# Fitting a nanobody to a Trm112 family protein

How can a binder cover nonpolar side chains without stranding the charged and polar groups beside them? That is the problem posed by this site on a Trm112 family protein from Planctomycetota, where valines and cysteines lie among acidic and basic residues, many of them in loops. All structures and binding outcomes described here are computed, and none is measured.

Target sequence: MSFNPKLLEKTLVCTKCRANLVQVDAALVCVSPECRMKYSIIHEIPNMLVDDAAVVGTQEWSAAMQHSGRDPATGARS

Starting nanobody (VHH): QVQLVESGGGSVQAGGSLRLSCAASGKSLSTYLAGWFRQAPGKEREGVAALLPANGRTYYADSVKGRFTVSLDNAKNTVYLQMNSLKPEDTALYYCAADVVIRGGRIVSDPNTYWGQGTQVTVSA

The predicted pose of the binder on its target:
Amino acid sequence: MSFNPKLLEKTLVCTKCRANLVQVDAALVCVSPECRMKYSIIHEIPNMLVDDAAVVGTQEWSAAMQHSGRDPATGARS
Amino acid sequence: QVQLVESGGGSVQAGGSLRLSCAASGKSLSTYLAGWFRQAPGKEREGVAALLPANGRTYYADSVKGRFTVSLDNAKNTVYLQMNSLKPEDTALYYCAADVVIRGGRIVSDPNTYWGQGTQVTVSA
């Protein structure tokens, strides 16, 4: 089953902080600037385990927000 | 930007303890993954411990798990490293770092990481 971006918007949240996620390339990035968890999508299936997730730096996080049409400082929808 | 000042380094006998402090100014550490790296002579710098205050998650190198504890005092904007059961192989220059990243389960830096100047820890046999 292929990963569906619209399913992301309906059902998946960050498993650590429960904030929304945005997709950037093969990853799901938490929109909370204080969390910044990044979950890998492997063979079209998201790995939502906190222990396997990366934590991105603030510049990579801001770029992910801007790419997704969100405020690069806060993660809020524009 | 963020300025980091380490303190608490020194010499100790094996089995002893030390507590390192890193005071930050310019910006709150509450949004950064902040922590500690170390570099022994002739070795590459390695991540030791890190904490992300907002979600309470801590990360440790395998070589220090159970012996070292990273913590943050939000009021003082200061990150600490409690080092117990010290061994001679813990001898290194210890650096405070902010805006570090976790990749592949490891504590690593990137070009945007902020660094302190380092504090020496020496553990005698």

Numbering runs sequentially along each chain and follows no antibody scheme. Every substitution is made in the nanobody, and each round is compared with the baseline, the best design up to that point.

## Round 1: Y32->D/A54->H/N55->E

Q: In CDR1, Y32 rests against the target's T58. In CDR2, A54 touches target E34, while N55 lies against target K16 and hydrogen-bonds to it through its own backbone. What happens when all three are replaced?

A: The variant ranks far worse, with no reliable binding geometry. Losing an aromatic contact while adding acidic groups may be costly, but the blame cannot be assigned to one substitution.

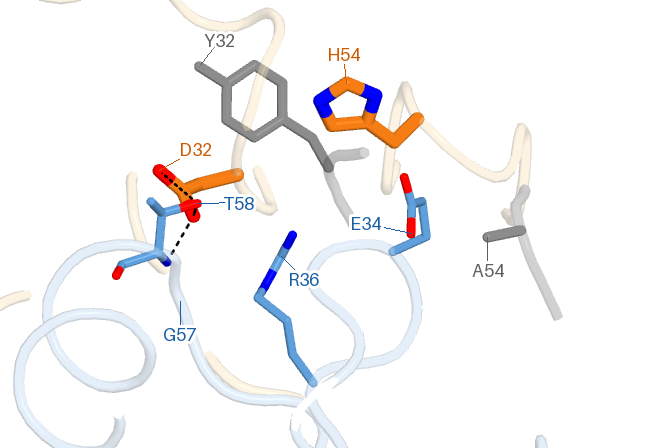
Y32->D and A54->H near target E34, R36 and T58, with old side chains in gray, new ones in orange and target residues in blue. In every panel, a dashed line is a polar contact in that particular model; the text counts only contacts that most of the models share.

## Round 2: L52->Y

Q: L52 in CDR2 sits against the target's C35. How does tyrosine fare there?

A: It is predicted to diminish binding greatly, and the model cannot place the nanobody with confidence. One possibility is that the hydroxyl at the ring's tip finds neither room nor a polar partner.

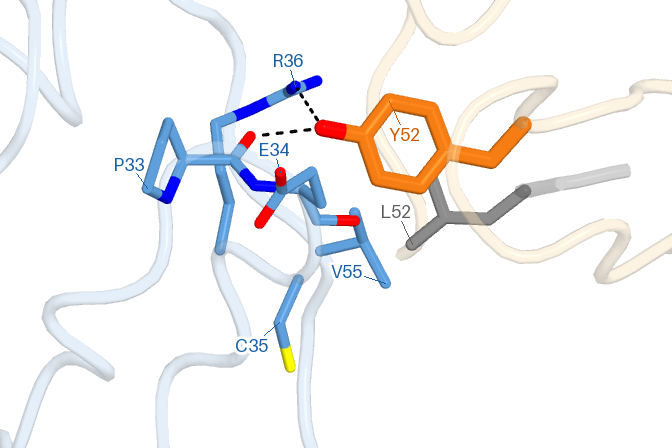
L52->Y with target E34, C35, R36 and V55.

## Round 3: L33->D

Q: L33 in CDR1 makes a nonpolar contact with target V55. What does aspartate do in its place?

A: It is computed to be highly unfavorable, and no dependable complex emerges. A carboxylate probably pays to shed its water beside a valine that offers nothing in return.

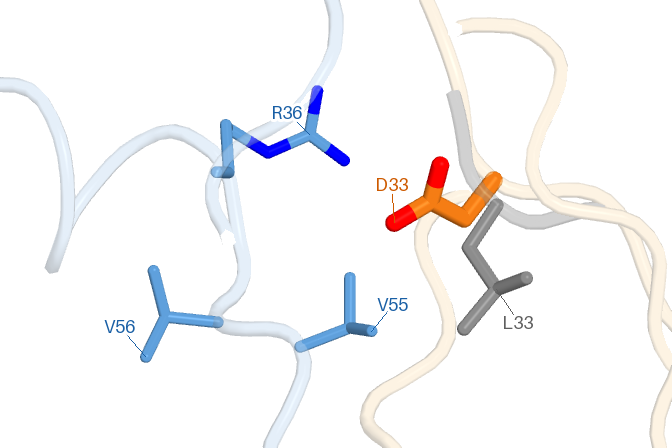
L33->D laid onto the baseline's pose, near target R36, V55 and V56.

## Round 4: V101->I

Q: V101 in CDR3 leans on the target's V56. What is the effect of one more carbon?

A: The modelled interaction gets weaker. I101 still meets V56, but the backbone hydrogen bond from nanobody N55 to target K16 disappears. The extra bulk may nudge the binder enough to disturb another loop.

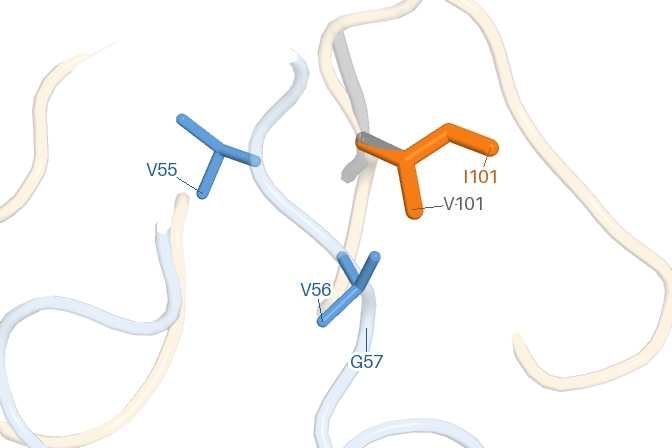
V101->I beside target V55, V56 and G57.

## Round 5: R57->K/I102->N/N112->D

Q: R57 in CDR2 touches target V50 and forms a salt bridge with target D51. In CDR3, I102 lies against target V55, their backbones hydrogen-bonded, and N112 touches and hydrogen-bonds to target Q59. How does the triple substitution rank?

A: It ranks far worse, and its position on the target is uncertain. Asparagine would give poorer nonpolar cover for V55 than isoleucine, though either of the other changes could also be responsible.

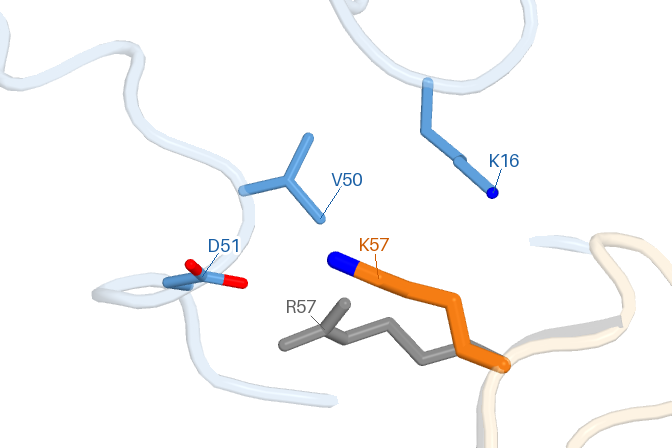
R57->K laid onto the baseline's pose, near target K16, V50 and D51.

## Round 6: L52->I/N55->Y/D99->F

Q: L52 contacts target C35, and N55 contacts target K16. D99 in CDR3 sits against target T58, hydrogen-bonding to both its side chain and its backbone. What follows from this more hydrophobic set?

A: The set is predicted to be very harmful, leaving no trustworthy arrangement of the two chains. Phenylalanine cannot make the side-chain hydrogen bonds of D99, which is a plausible cause but is not tested alone.

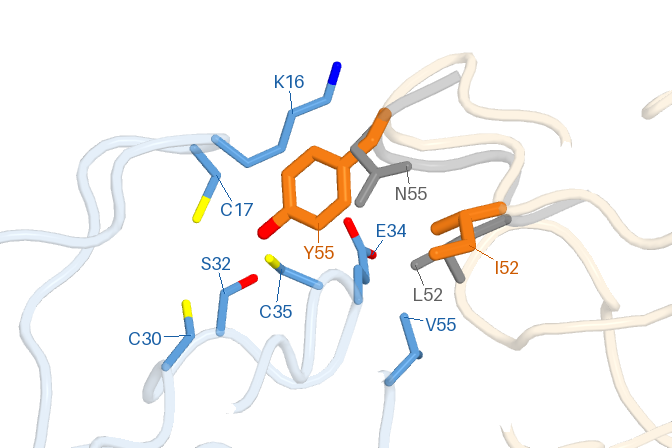
N55->Y and L52->I laid onto the baseline's pose, near target K16, C17, C35 and V55.

## Round 7: T31->E

Q: The backbone of T31 in CDR1 hydrogen-bonds to target R36. What comes of placing glutamate near that arginine?

A: The modelled interaction gets much weaker, and the nanobody has no well-defined placement. The contacts do not explain this, since the original bond uses the backbone. An opposite charge nearby is no guarantee of a salt bridge.

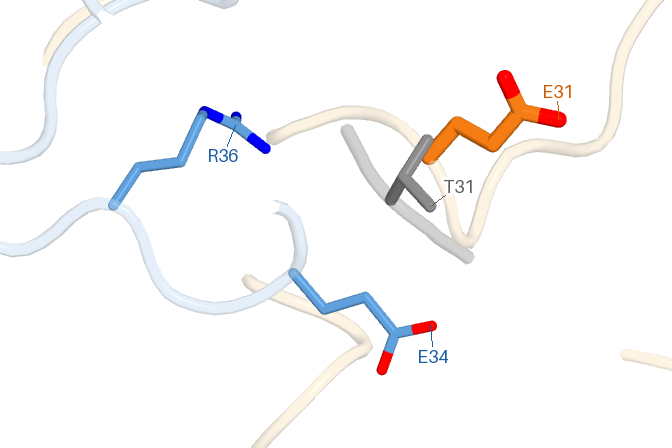
T31->E laid onto the baseline's pose, near target E34 and R36.

## Round 8: A54->E

Q: The small A54 touches the target's E34. How does glutamate compare?

A: It is computed to be strongly unfavorable, with no credible bound geometry. A longer, acidic side chain may both crowd this spot and repel E34.

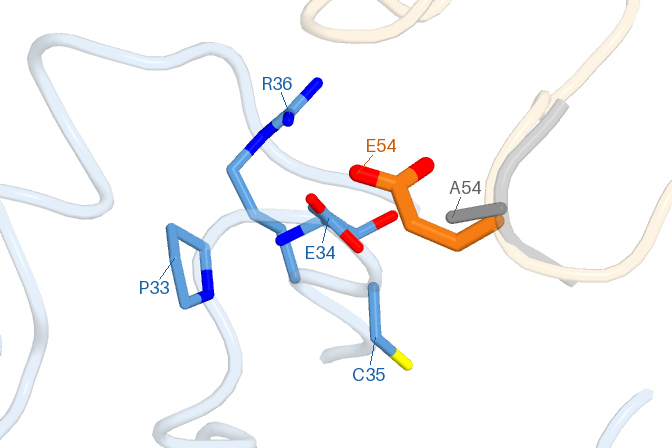
A54->E laid onto the baseline's pose, near target P33, E34, C35 and R36.

## Round 9: N55->H

Q: N55 lies against target K16 and makes a backbone hydrogen bond to it. What does histidine do here?

A: It is predicted to boost binding, and this variant becomes the baseline. The hydrogen bond is lost, but H55 now touches target K16, C17 and C35, and nanobody L52 gains contact with target V55. The compact ring probably covers the cysteine-bearing surface more fully than the amide does.

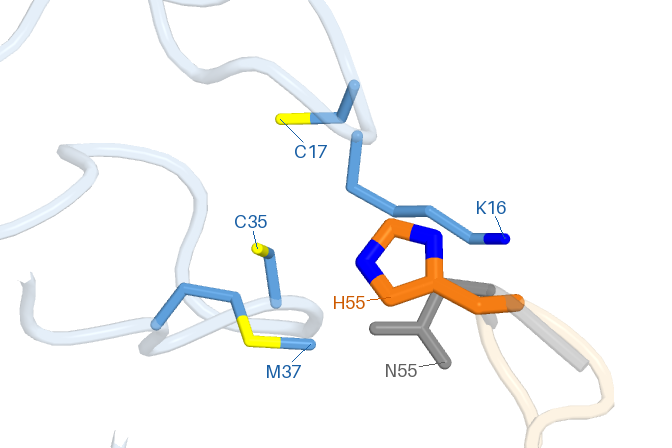
N55->H among target K16, C17, C35 and M37.

## Round 10: L52->I/Y59->N/D99->F

Q: L52 now rests on target V55, Y59 in CDR2 only grazes target M37 and V55, and D99 hydrogen-bonds to target T58. What do these substitutions do with H55 present?

A: The design ranks far below the baseline and cannot be positioned reliably. L52->I and D99->F also appear together in round 6, which casts suspicion on the pair without separating their effects.

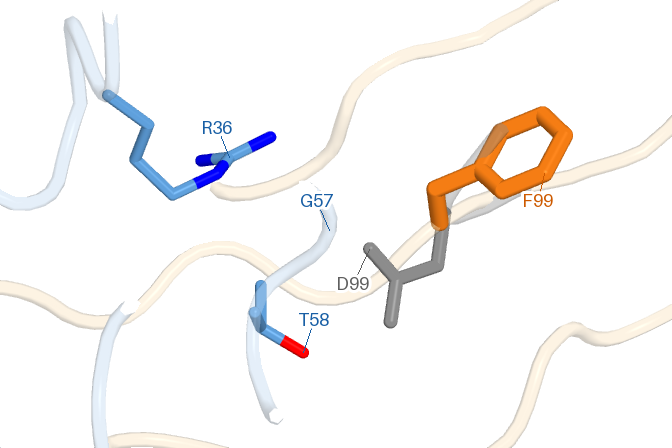
D99->F laid onto the baseline's pose, near target R36, G57 and T58.

## Round 11: T31->N/A54->P/H55->N

Q: T31 bonds through its backbone to target R36, A54 touches target E34, and H55 contacts target K16, C17 and C35. How does the design respond to replacing them?

A: Predicted binding falls sharply, and no convincing complex forms. Restoring N55 undoes the gain of round 9, and proline may distort CDR2, although the individual contributions are unknown.

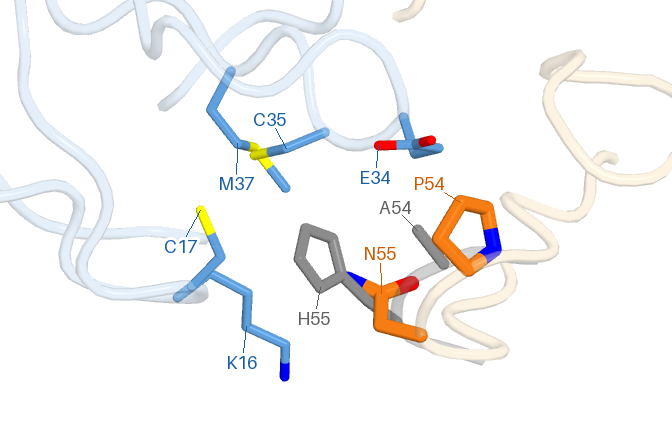
H55->N and A54->P laid onto the baseline's pose, near target K16, C17, E34 and C35.

## Round 12: L52->F/V101->A/R103->K

Q: L52 contacts target V55. In CDR3, V101 now just brushes target V55, V56 and G57, and R103 has no consistent partner. What results from changing all three?

A: The modelled interaction gets stronger, so all three substitutions join H55 in the baseline. F52 keeps the contact with V55, A101 settles against V56, and K103 forms a salt bridge with target E60. Nanobody H55 regains a backbone hydrogen bond to target K16, bonds to the backbone of target C35 and reaches target M37. Nanobody R57 no longer sits near the like-charged K16, while T31 loses its bond to target R36.

A smaller residue at 101 may let the loops seat more closely, which would fit round 4, and phenylalanine lacks the hydroxyl suspected in round 2. Still, no single substitution can take the credit.

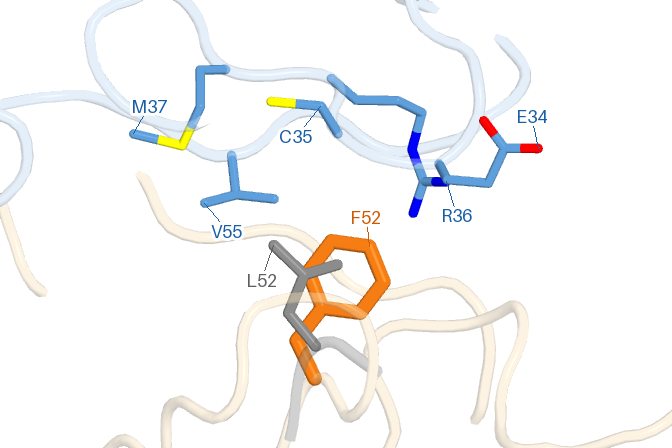
L52->F with target C35, R36, M37 and V55.

## Round 13: S28->T

Q: S28 in CDR1 has no lasting contact with the target. Does an added methyl group matter?

A: It is predicted to be harmless, ranking about the same, and the baseline keeps S28. T28 also finds no regular partner, which probably explains the indifference.

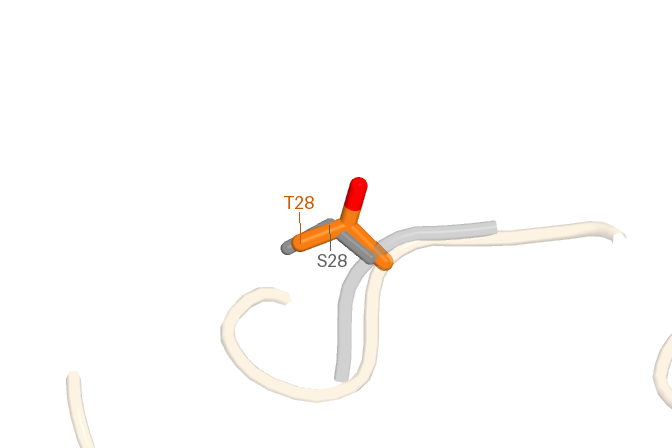
S28->T, with no target residue close enough to be drawn.

## Round 14: Y32->K/R57->K/I102->E

Q: Y32 rests on target T58, R57 pairs with target D51, and I102 meets target V55 through both side chain and backbone. How do these replacements fare?

A: Together they are computed to be very unfavorable, and the binding geometry becomes uncertain. Charges replace an aromatic and an aliphatic contact, and lysine may not reproduce arginine's pairing. Any of these could account for the drop.

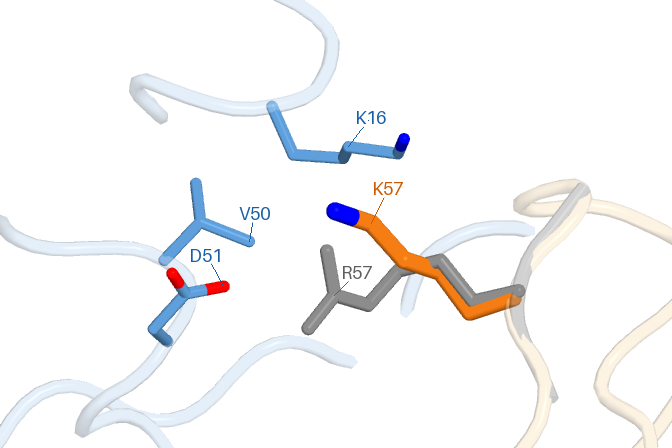
R57->K laid onto the baseline's pose, near target K16, V50 and D51.

## Round 15: N112->T

Q: In the current baseline, N112 touches target Q59 without a hydrogen bond. What happens with threonine?

A: The variant ranks far worse. T112 still touches Q59, and nanobody D110 and P111 even gain contacts with target G57 and Q59, respectively. These contacts do not explain the decline, though the branched side chain may reshape CDR3.

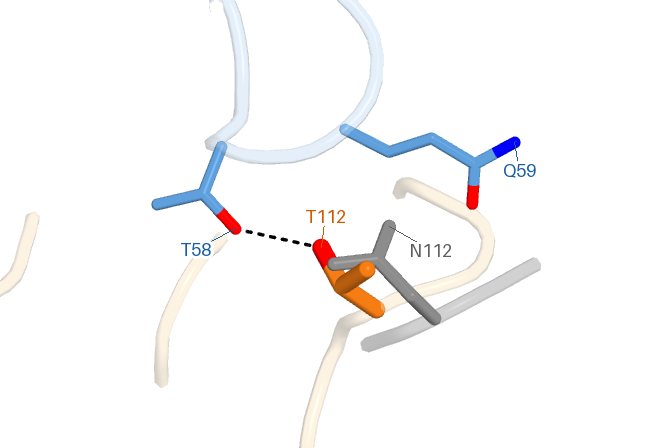
N112->T beside target T58 and Q59.

## Round 16: L33->Y/R57->T/K103->V

Q: L33 contacts target V55, while R57 and K103 form salt bridges with target D51 and E60. What is the effect of substituting them together?

A: The combination is predicted to diminish binding severely, and the model finds no dependable fit. Threonine and valine cannot form those salt bridges, and tyrosine may crowd V55, but the effects cannot be told apart.

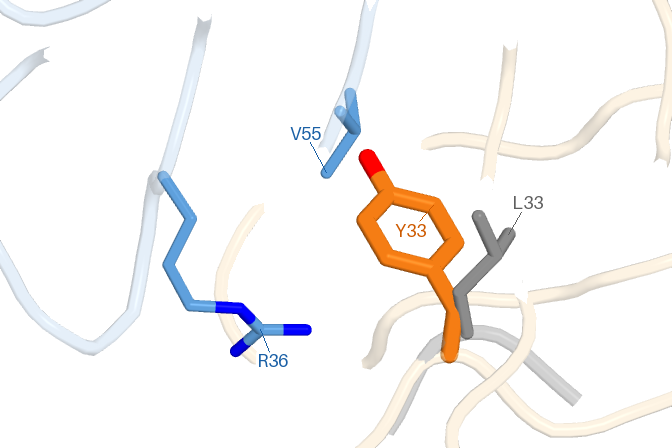
L33->Y near target R36 and V55.

## The final design: L52->F/N55->H/V101->A/R103->K

The best design overall is the one from round 12. It ranks far better than the starting nanobody, and its predicted interface is moderately confident.

Final sequence: QVQLVESGGGSVQAGGSLRLSCAASGKSLSTYLAGWFRQAPGKEREGVAALFPAHGRTYYADSVKGRFTVSLDNAKNTVYLQMNSLKPEDTALYYCAADVAIKGGRIVSDPNTYWGQGTQVTVSA

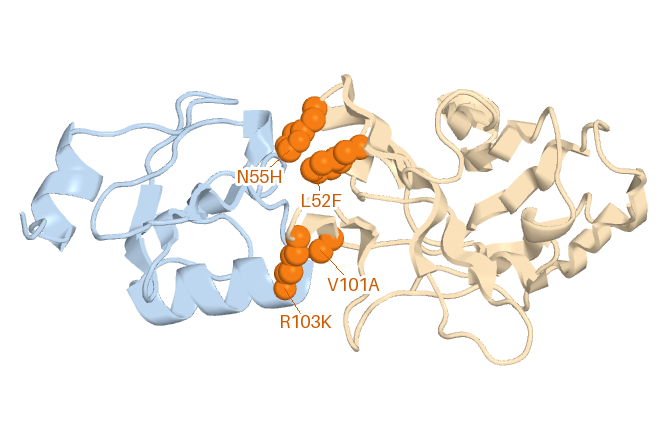
The whole final complex, with the target in pale blue, the nanobody in pale orange and the side chains that differ from the start as orange spheres.

## What this target wants from a binder

The predictions favor nonpolar cover for the target's V55, supplied by nanobody L33, F52 and I102, with I102 also pairing backbones with it. At nanobody position 55 they favor histidine over asparagine, the one gain traced to a single substitution. It lies against target K16, C35, M37 and V55. Position 101, beside target V56, appears to suit a small side chain.

Around this core, the favored design keeps Y32 and a hydrogen-bonding D99 against target T58, and N112 against target Q59. Its basic R57 and K103 pair with target D51 and E60. Support for Y32, R57, D99, I102 and K103 comes from their contacts and from combined substitutions, so it is less direct. Nanobody D110 remains close to the like-charged target E60, and no round tests replacing it.

The predictions argue against acidic residues at nanobody positions 31, 33 and 54, tyrosine at 52, isoleucine at 101 and threonine at 112. They also disfavor the combinations that strip away several existing contacts at once.